The target is dTTP/UTP pyrophosphatase from Gammaproteobacteria.

Target sequence: MPQLVLASTSPRRRELLAQLGVNFEVLAMAVDEQPLPGELAADHVCRLALAKARAAAAQLGPQACVLGADTVVVLDGEIFGKPVDRDAAAAMLRRLSGHTHTVLSAVARVQGGAHVVRLSESEVTFRTLSPAEIAAYCDTGEPLDKAGAYAIQGRAAAFIRHLEGSYSGVMGLPLFETADLLAGAGVLVRD

Starting minibinder sequence: RRTFTKEIPGDPTPEDVRRLYDELEEAYREGDELAYAVLYQLLLAALPEEERAPVIEKHLRRQ

The predicted pose of the binder on its target:
Amino acid sequence: MPQLVLASTSPRRRELLAQLGVNFEVLAMAVDEQPLPGELAADHVCRLALAKARAAAAQLGPQACVLGADTVVVLDGEIFGKPVDRDAAAAMLRRLSGHTHTVLSAVARVQGGAHVVRLSESEVTFRTLSPAEIAAYCDTGEPLDKAGAYAIQGRAAAFIRHLEGSYSGVMGLPLFETADLLAGAGVLVRD
Amino acid sequence: RRTFTKEIPGDPTPEDVRRLYDELEEAYREGDELAYAVLYQLLLAALPEEERAPVIEKHLRRQ
């Protein structure tokens, strides 16, 4: 079986990938994550997922199966990435409060130069959040290192009135799409 | 759900590239925005850098 490598240091992506019962290693190379001028969110997230997989694959032998992933929160066409600090996290949560936003999550596989990309789209609806709730949530530290300043699997679950789409996709690695990519690589035995 | 699952080889043939162009155009005609985004990135990845500009320009006009 080929070596499986996750091109991400995200604890959530490691936990998600492990749910598929596969063994893997982690190797993530820095990539420029800045959106290109005028770039649509779907293009951005697919480009980054592929870029991360390719950057790690360049450091590995041709047999390695490399997964890259990227996740963005989108509201009114604006991409919400990871907040740089607590104040940025609070600002993002104020923007998402009381609205439905989109979460786009892409996964890419690179193996021997060959590649495939899949894209997951979900809609997440927040109830209105009070300033005190936002402050308390930011104090937990949970918002840091997360697109849109929240974790669906954490305390922010209490903010989410409705989800349409992929729970794992919102967490950061869409497992339906990932399992399909791994089956195509001979890493996972299934349909 | 599955929109496009075929692997694109590291040294794609002219037929592989033509198929990507055809599938991209079909996704556009159907208004399948997610499939279009995936196919666009796969097509760019399949082309040498010097051949990407016309594809990028057409994509930008479609926005």
């Amino acid at each position: 079986m080929p070596q499986l490598v996750l091109a991400s240091t995200s604890p959530r992506r490691r936990e998600l990938l492990a749910q598929l019962g596969v063994n893997f290693e982690v190797l993530a190379m820095a990539v420029d994550e800045q959106p290109l001028p005028g770039e649509l969110a779907a293009d951005h997230v697919c480009r980054l997922a592929l870029a991360k997989a390719r950057a790690a694959a360049a450091q590995l032998g041709p047999q390695a199966c490399v997964l890259g992933a990227d996740t963005v929160v989108v509201l009114d066409g604006e991409i919400f990435g990871k907040p740089v600090d607590r104040d940025a996290a609070a600002a993002m949560l104020r923007r998402l409060s009381g609205h439905t936003h989109t979460v786009l999550s892409a996964v890419a596989r690179v193996q021997g130069g060959a590649h495939v990309v899949r894209l997951s789209e979900s809609e997440v609806t927040f109830r209105t959040l009070s300033p005190a709730e936002i402050a308390a949530y930011c104090d937990t530290g949970e918002p840091l290192d997360k697109a849109g300043a929240y974790a669906i699997q954490g305390r922010a679950a209490a903010f989410i009135r409705h989800l349409e789409g992929s729970y794992s996709g919102v967490m950061g690695l869409p497992l339906f799409e990932t399992a399909d990519l791994l089956a195509g690589a001979g890493v996972l035995v299934r349909d | 759900r599955r929109t496009f699952t075929k692997e694109i080889p590291g040294d794609p043939t002219p037929e592989d590239v033509r198929r990507l162009y055809d599938e991209l155009e079909e996704a556009y005609r159907e208004g399948d925005e997610l499939a279009y985004a995936v196919l666009y990135q796969l097509l760019l990845a399949a082309l040498p850098e010097e051949e990407r500009a016309p594809v990028i320009e057409k994509h930008l006009r479609r926005q």

All structures and outcomes here are computed rather than measured, with each effect drawn from a comparison of predicted interfaces.

## Variant 1: I8R/V38R

How does I8R/V38R affect the binder's affinity for the target?

Predicted affinity decreases sharply. In the starting design, loop residue I8 rests against target H115 and shares a backbone hydrogen bond with it, while V38 in helix 2 lies against the target's V117 and L119. With both arginines, the binder cannot be placed reliably. Long, charged side chains probably suit these close contacts poorly, though either edit could be responsible. The starting sequence remains the working design.

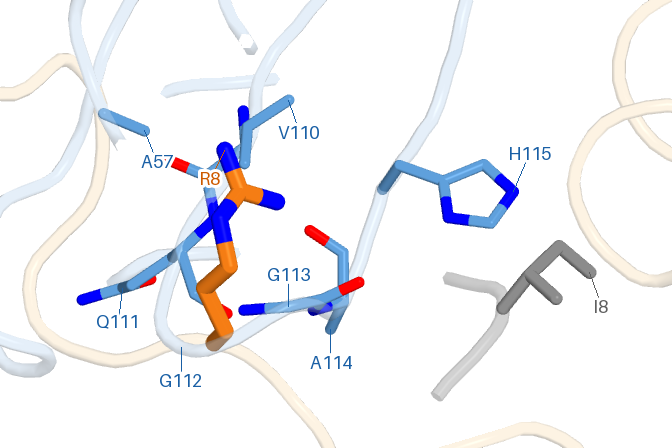
I8R laid onto the earlier design's pose, with the old side chain gray, the new one orange and target residues, including G113, A114 and H115, blue. Throughout, dashed lines are the polar contacts of just the one model drawn; some don't hold up in repeat predictions, and the text doesn't count them.

## Variant 2: F4I/E7T/Q63I

Should F4I/E7T/Q63I be considered a gain-of-binding variant?

No, it is predicted to lose binding. All three binder positions lie in loops: F4 grazes target V117 and R118, E7 forms a salt bridge with target R109 and touches A114, and Q63 meets target L40. Threonine cannot keep that salt bridge, which may contribute, but the variant has no dependable pose in which to check. The edits are dropped.

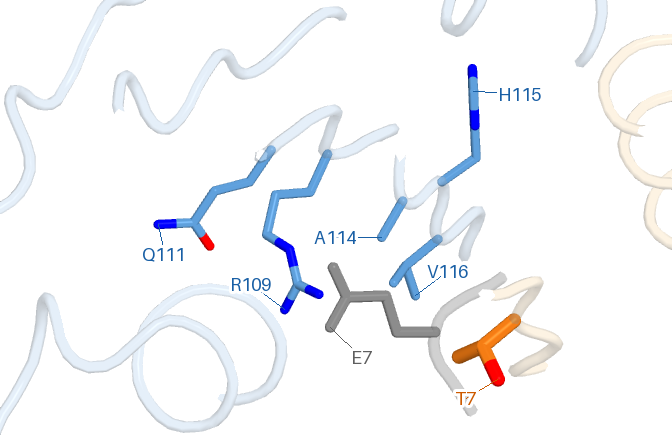
E7T beside target R109, A114 and V116.

## Variant 3: I8V

Does I8V confer improved recognition of the target?

Yes, modelled recognition improves. Valine keeps both the backbone hydrogen bond and the packing that isoleucine makes with target H115, so the contacts do not explain the gain. This loop position may simply accommodate a smaller branched, nonpolar side chain more comfortably. I8V enters the working design.

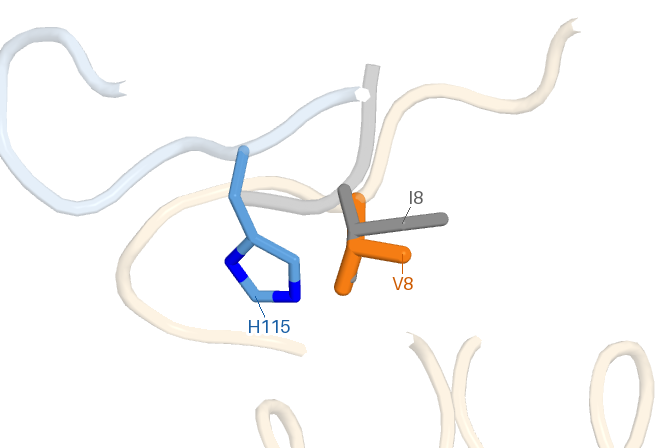
I8V against target H115.

## Variant 4: T5E

Does T5E make the binder stick better to the target?

No, it makes predicted binding worse. Binder loop residue T5 leans on target R118. Glutamate adds a salt bridge to that arginine and touches target V116, but also approaches the target's negatively charged D180. Elsewhere, binder K6 gains a backbone hydrogen bond with target V117, while binder V8 and L42 lose their packing against target H115 and V116, respectively. Repulsion from D180 may outweigh the new charge pair. T5 stays.

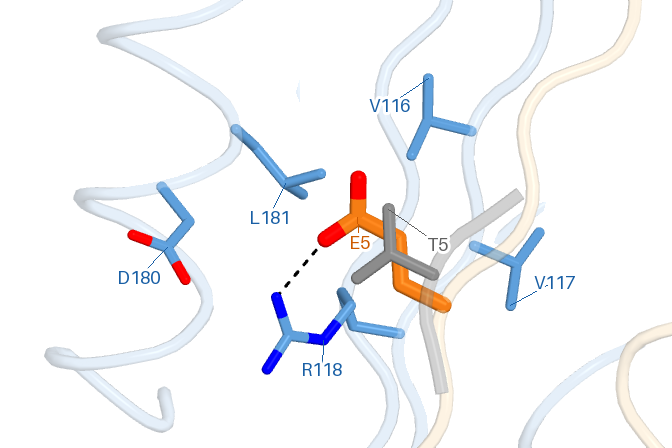
T5E with target V116, R118 and D180.

## Variant 5: A37I/Y40E

Is the effect of A37I/Y40E on affinity positive, negative or null?

The computed effect is strongly negative. In binder helix 2, A37 sits against target A42 and Y40 lightly brushes target D43. No convincing arrangement emerges after the edits. Isoleucine could crowd A42, and glutamate could repel D43, but the two possibilities cannot be separated. Neither edit is kept.

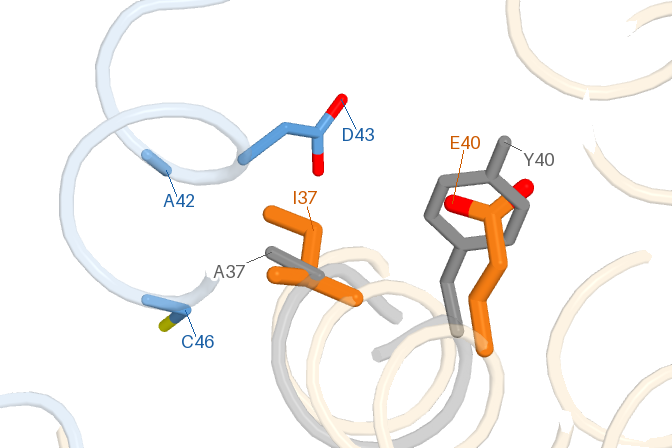
A37I/Y40E facing target A42, D43 and C46.

## Variant 6: L34V

What is the binding outcome of L34V?

A reduction is predicted. L34, in binder helix 2, lies against target L119 and E121, and valine still touches both. The shorter side chain may fill the space less well, although the unchanged partners offer no clear explanation. The working design keeps L34.

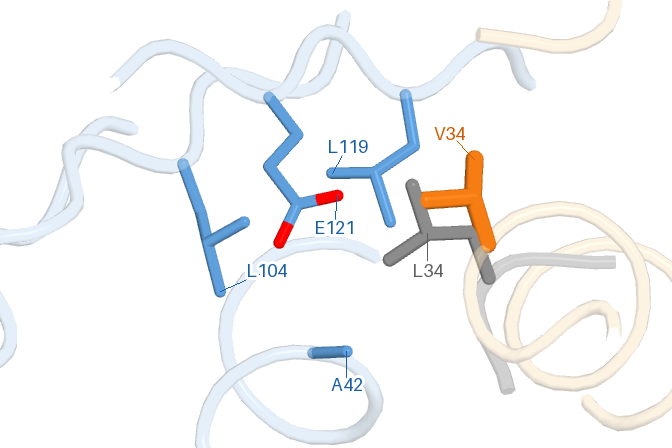
L34V near target L104, L119 and E121.

## Variant 7: F4M/E7S/Q63E

What does F4M/E7S/Q63E do to the binder's affinity?

Modelled affinity falls steeply. In the working design's loops, F4 makes a backbone hydrogen bond to target R118, E7 pairs with target R109 and touches V116, and Q63 rests on target L40. The variant's position is too uncertain to assign contacts. Like variant 2, it removes the charge at position 7, a plausible cost, but positions 4 and 63 again change too. All three edits are discarded.

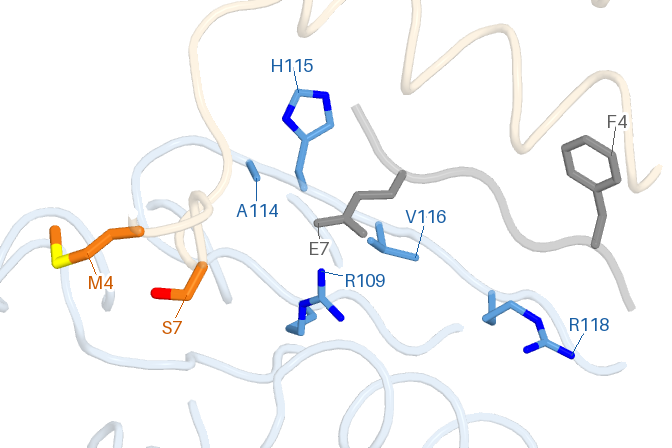
E7S and F4M laid onto the earlier design's pose, near target R109, V116 and R118.

## Variant 8: L34I/Q63M

Does L34I/Q63M count as a gain-of-binding variant?

No, it is expected to lose binding. Isoleucine in helix 2 retains leucine's contacts with target L119 and E121, and methionine at the binder's end retains glutamine's contact with target L40. Binder A45 even gains a backbone hydrogen bond to target R54. These contacts leave the decline unexplained, though isoleucine, like valine, branches near the backbone and may fit differently from leucine. The working design is unchanged.

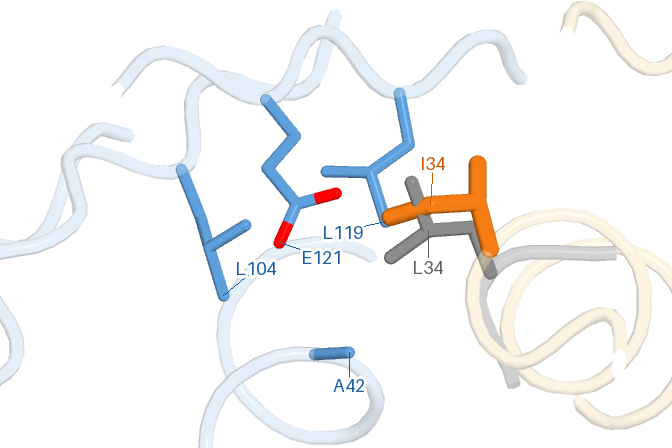
L34I beside target A42, L119 and E121.

## Variant 9: F4L/K6P

Does F4L/K6P improve recognition of the target?

No, predicted recognition becomes much worse. Binder F4 has a backbone hydrogen bond to target R118, and K6 only skims target H115 and V116. The edited binder finds no reliable placement. Proline restricts the backbone and lacks an amide hydrogen, so it may disturb this loop's path along the target strand, but F4L could also contribute. Both are set aside.

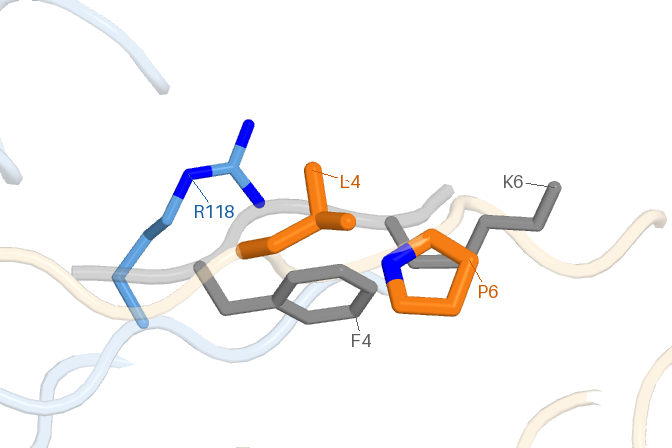
F4L/K6P with target R118.

## Variant 10: G10A/A45I

Would G10A/A45I help the binder hold on to the target?

Yes, it improves predicted binding. In helix 2, A45 touches only target H115, whereas isoleucine also reaches L50 and R54 on the target's helix. In the loop, alanine settles against target G113, which G10 hardly reaches. The added nonpolar surface probably helps, though neither edit is tested alone.

Binder K6 also gains a backbone hydrogen bond with target V117, while binder V8 and L42 lose packing against target H115 and V116. The same shifts accompany the decline in variant 4, so they are a poor guide to the outcome. Both edits join the working design.

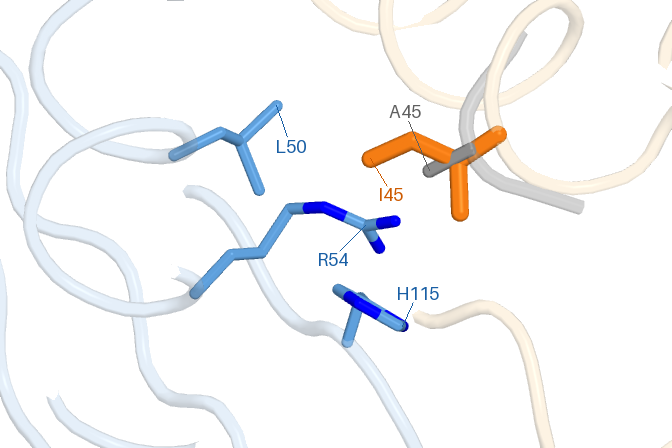
A45I among target L50, R54 and H115.

## Variant 11: L34V

On this updated working design, is the effect of L34V positive, negative or null?

It is negative in the prediction. This time valine keeps leucine's contact with target L119 but loses E121. Hydrogen bonding to target R118 moves from binder T3 to F4 and T5, and binder E7 picks up target A114. Meanwhile, binder K6 loses its backbone bond with target V117, and binder V38 loses contact with L119. Shortening this helix residue appears to shift the wider interface. L34 is retained.

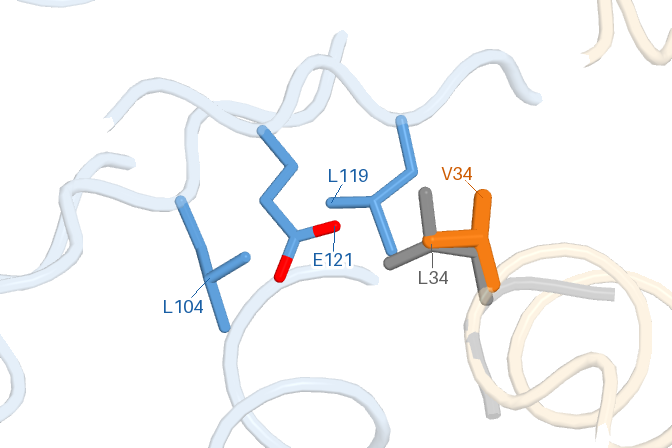
L34V with target L104, L119 and E121.

## Variant 12: A37D

What happens to binding with A37D?

A large reduction is predicted. The alanine in binder helix 2 nestles against target A42, and with aspartate there is no trustworthy pose. This single edit shows that position 37 is sensitive on its own. Together with variant 5, it suggests a snug site suited to a small, uncharged residue, and nearby target D43 may further disfavor an acid. A37 stays.

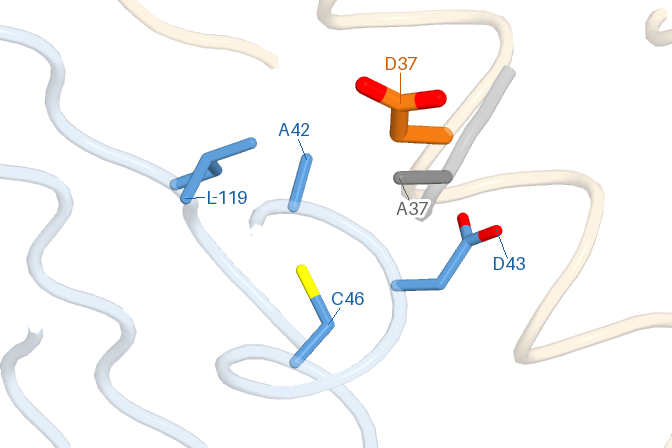
A37D near target A42, D43, C46 and L119.

## Variant 13: F4E/V8L/V38D

How does affinity respond to F4E/V8L/V38D?

Computed affinity drops greatly. Binder loop residues F4 and V8 make backbone hydrogen bonds with target L119 and H115, respectively, and V38 in helix 2 covers target V117 and L119. The variant cannot be positioned with confidence. As in variant 1, a charge at position 38 would face nonpolar side chains, a likely penalty, although other edits accompany it both times. None is carried forward.

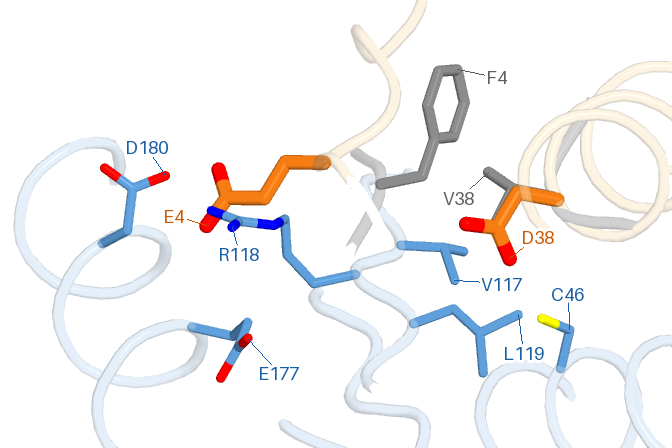
F4E and V38D laid onto the earlier design's pose, with target V117, R118, L119 and D180.

## Variant 14: K6M/L60R

Is K6M/L60R a gain-of-binding variant?

Yes, it is predicted to gain binding. Methionine gives up K6's backbone hydrogen bond with target V117 and only grazes H115 and V116. Position 60, in binder helix 3, has no lasting target contact before or after. Elsewhere, binder T5 replaces T3 in hydrogen bonding to target R118, and binder E7 and L42 gain packing against target A114 and V116, respectively. The benefit may therefore be indirect, and cannot be assigned to either edit. Both enter the working design.

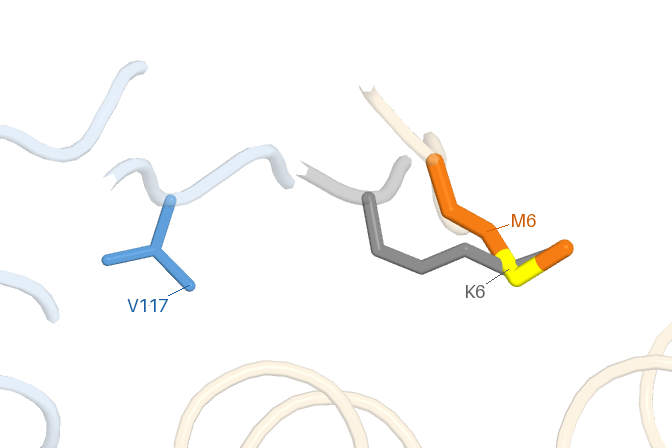
K6M beside target V117.

## Variant 15: E50S/K58E/H59R

Does E50S/K58E/H59R give better recognition of the target?

Yes, computed recognition improves. All three edits lie in binder helix 3, where positions 50 and 58 make no stable target contact in either form. H59 hydrogen bonds to target D43, and arginine turns this into a salt bridge. Binder Y40 also gains packing against D43, and binder Q41 gains a hydrogen bond to its backbone. Closer engagement of this aspartate is a plausible explanation, though H59R is not tested alone. All three edits are kept.

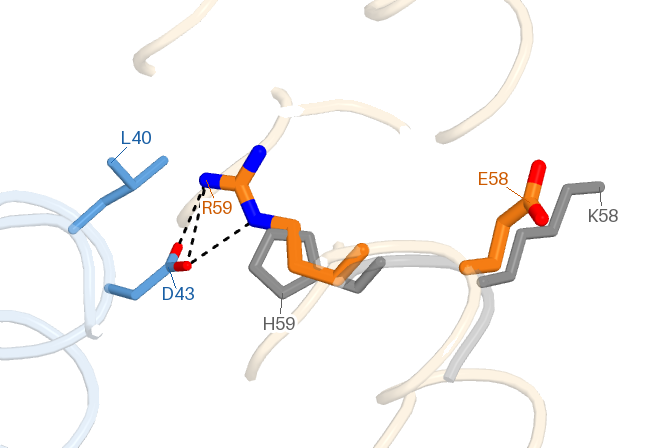
H59R and K58E with target L40 and D43.

## Variant 16: E7H/P9M/Q41L

Does the binder stick better with E7H/P9M/Q41L?

No, predicted binding is far worse. In the binder's loop, E7 pairs with target R109 and touches A114, while P9 brushes target G113 and A114. In helix 2, Q41 bonds to the backbone of target D43 and lies against C46 and R47. The variant yields no dependable pose. Histidine lacks glutamate's negative charge and leucine lacks glutamine's hydrogen-bonding group, so lost polar contacts may be to blame. The edits are dropped.

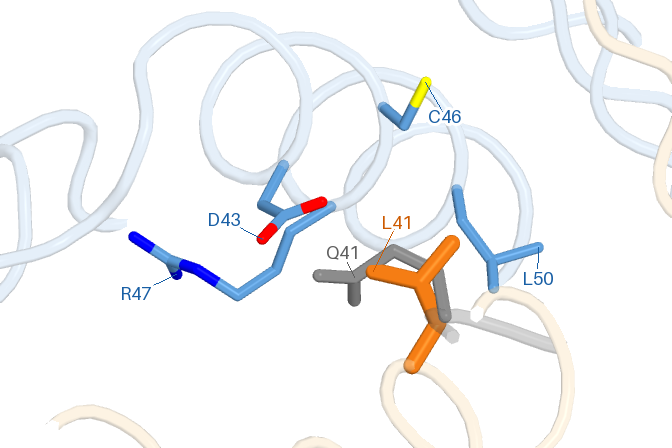
Q41L facing target D43, C46, R47 and L50.

## Variant 17: E33R/L34V

Is the effect of E33R/L34V on affinity positive, negative or null?

The predicted effect is roughly null. In binder helix 2, position 33 has no persistent target contact with either side chain. Valine preserves leucine's contacts with target L119 and E121, and binder V38 gains contact with target R118. Since L34V alone fares worse twice, E33R or the intervening edits may offset its cost, but the contacts do not settle this. The working design stays as it is.

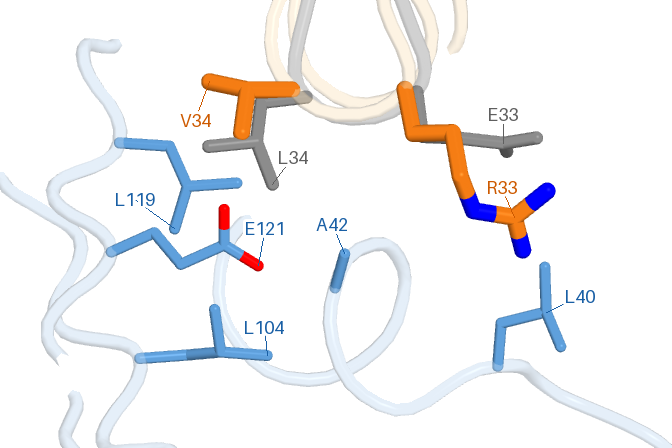
L34V and E33R near target L40, L119 and E121.

## Variant 18: D11N

What is the outcome for binding of D11N?

No meaningful shift is predicted. Neither aspartate nor asparagine at this binder loop position keeps a steady contact with the target, which may be why removing the charge matters so little. The edit is not adopted.

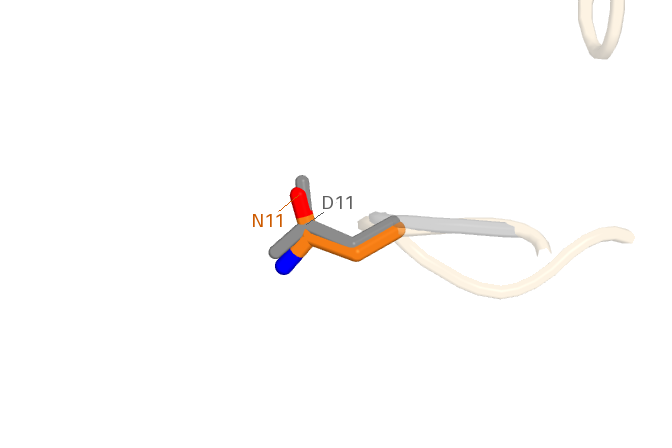
D11N, with no target residue close enough to be drawn.

## The final design

Which design comes out best overall?

Variant 15 does, carrying K6M/V8 in place of K6/I8 together with G10A/A45I/E50S/K58E/H59R/L60R. Its predicted binding is far better than that of the starting design, and its interface is modelled with confidence.

Final sequence: RRTFTMEVPADPTPEDVRRLYDELEEAYREGDELAYAVLYQLLLIALPESERAPVIEERRRRQ

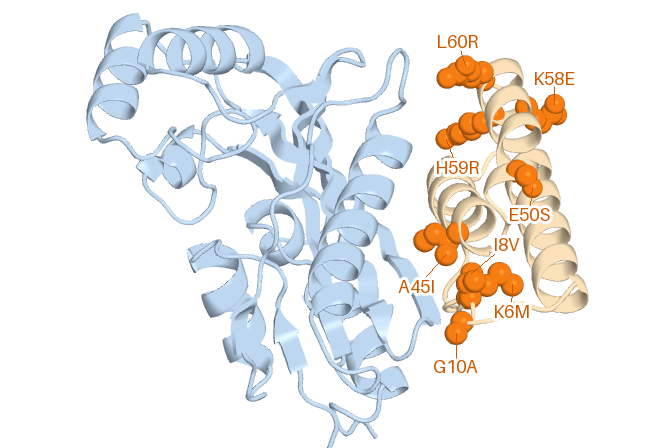
The whole final complex, with the target pale blue, the binder pale orange and side chains that differ from the start as orange spheres.

## What the target wants

What do the predictions favor in a binder?

Along the target strand, they favor a binder loop with threonine at 5 bonding to target R118, glutamate at 7 pairing with target R109, and a compact valine at 8, whose backbone bonds to target H115. Alanine at 10, against target G113, is part of a favorable pair of edits.

In helix 2, they favor a largely nonpolar face: L34 against target L119 and E121, a small A37 against target A42, V38 and L42 over target V117, and a larger I45 reaching target L50 and H115. Binder Y40, Q41 and R59 engage target D43 through packing, a hydrogen bond and a salt bridge, while binder Q63 rests on target L40.

The clearest things to avoid are acids at binder positions 5 and 37, and valine at 34 is at best neutral. Combined edits suggest, less certainly, avoiding charge at 38, bulk at 37, proline at 6, and the loss of E7 or Q41.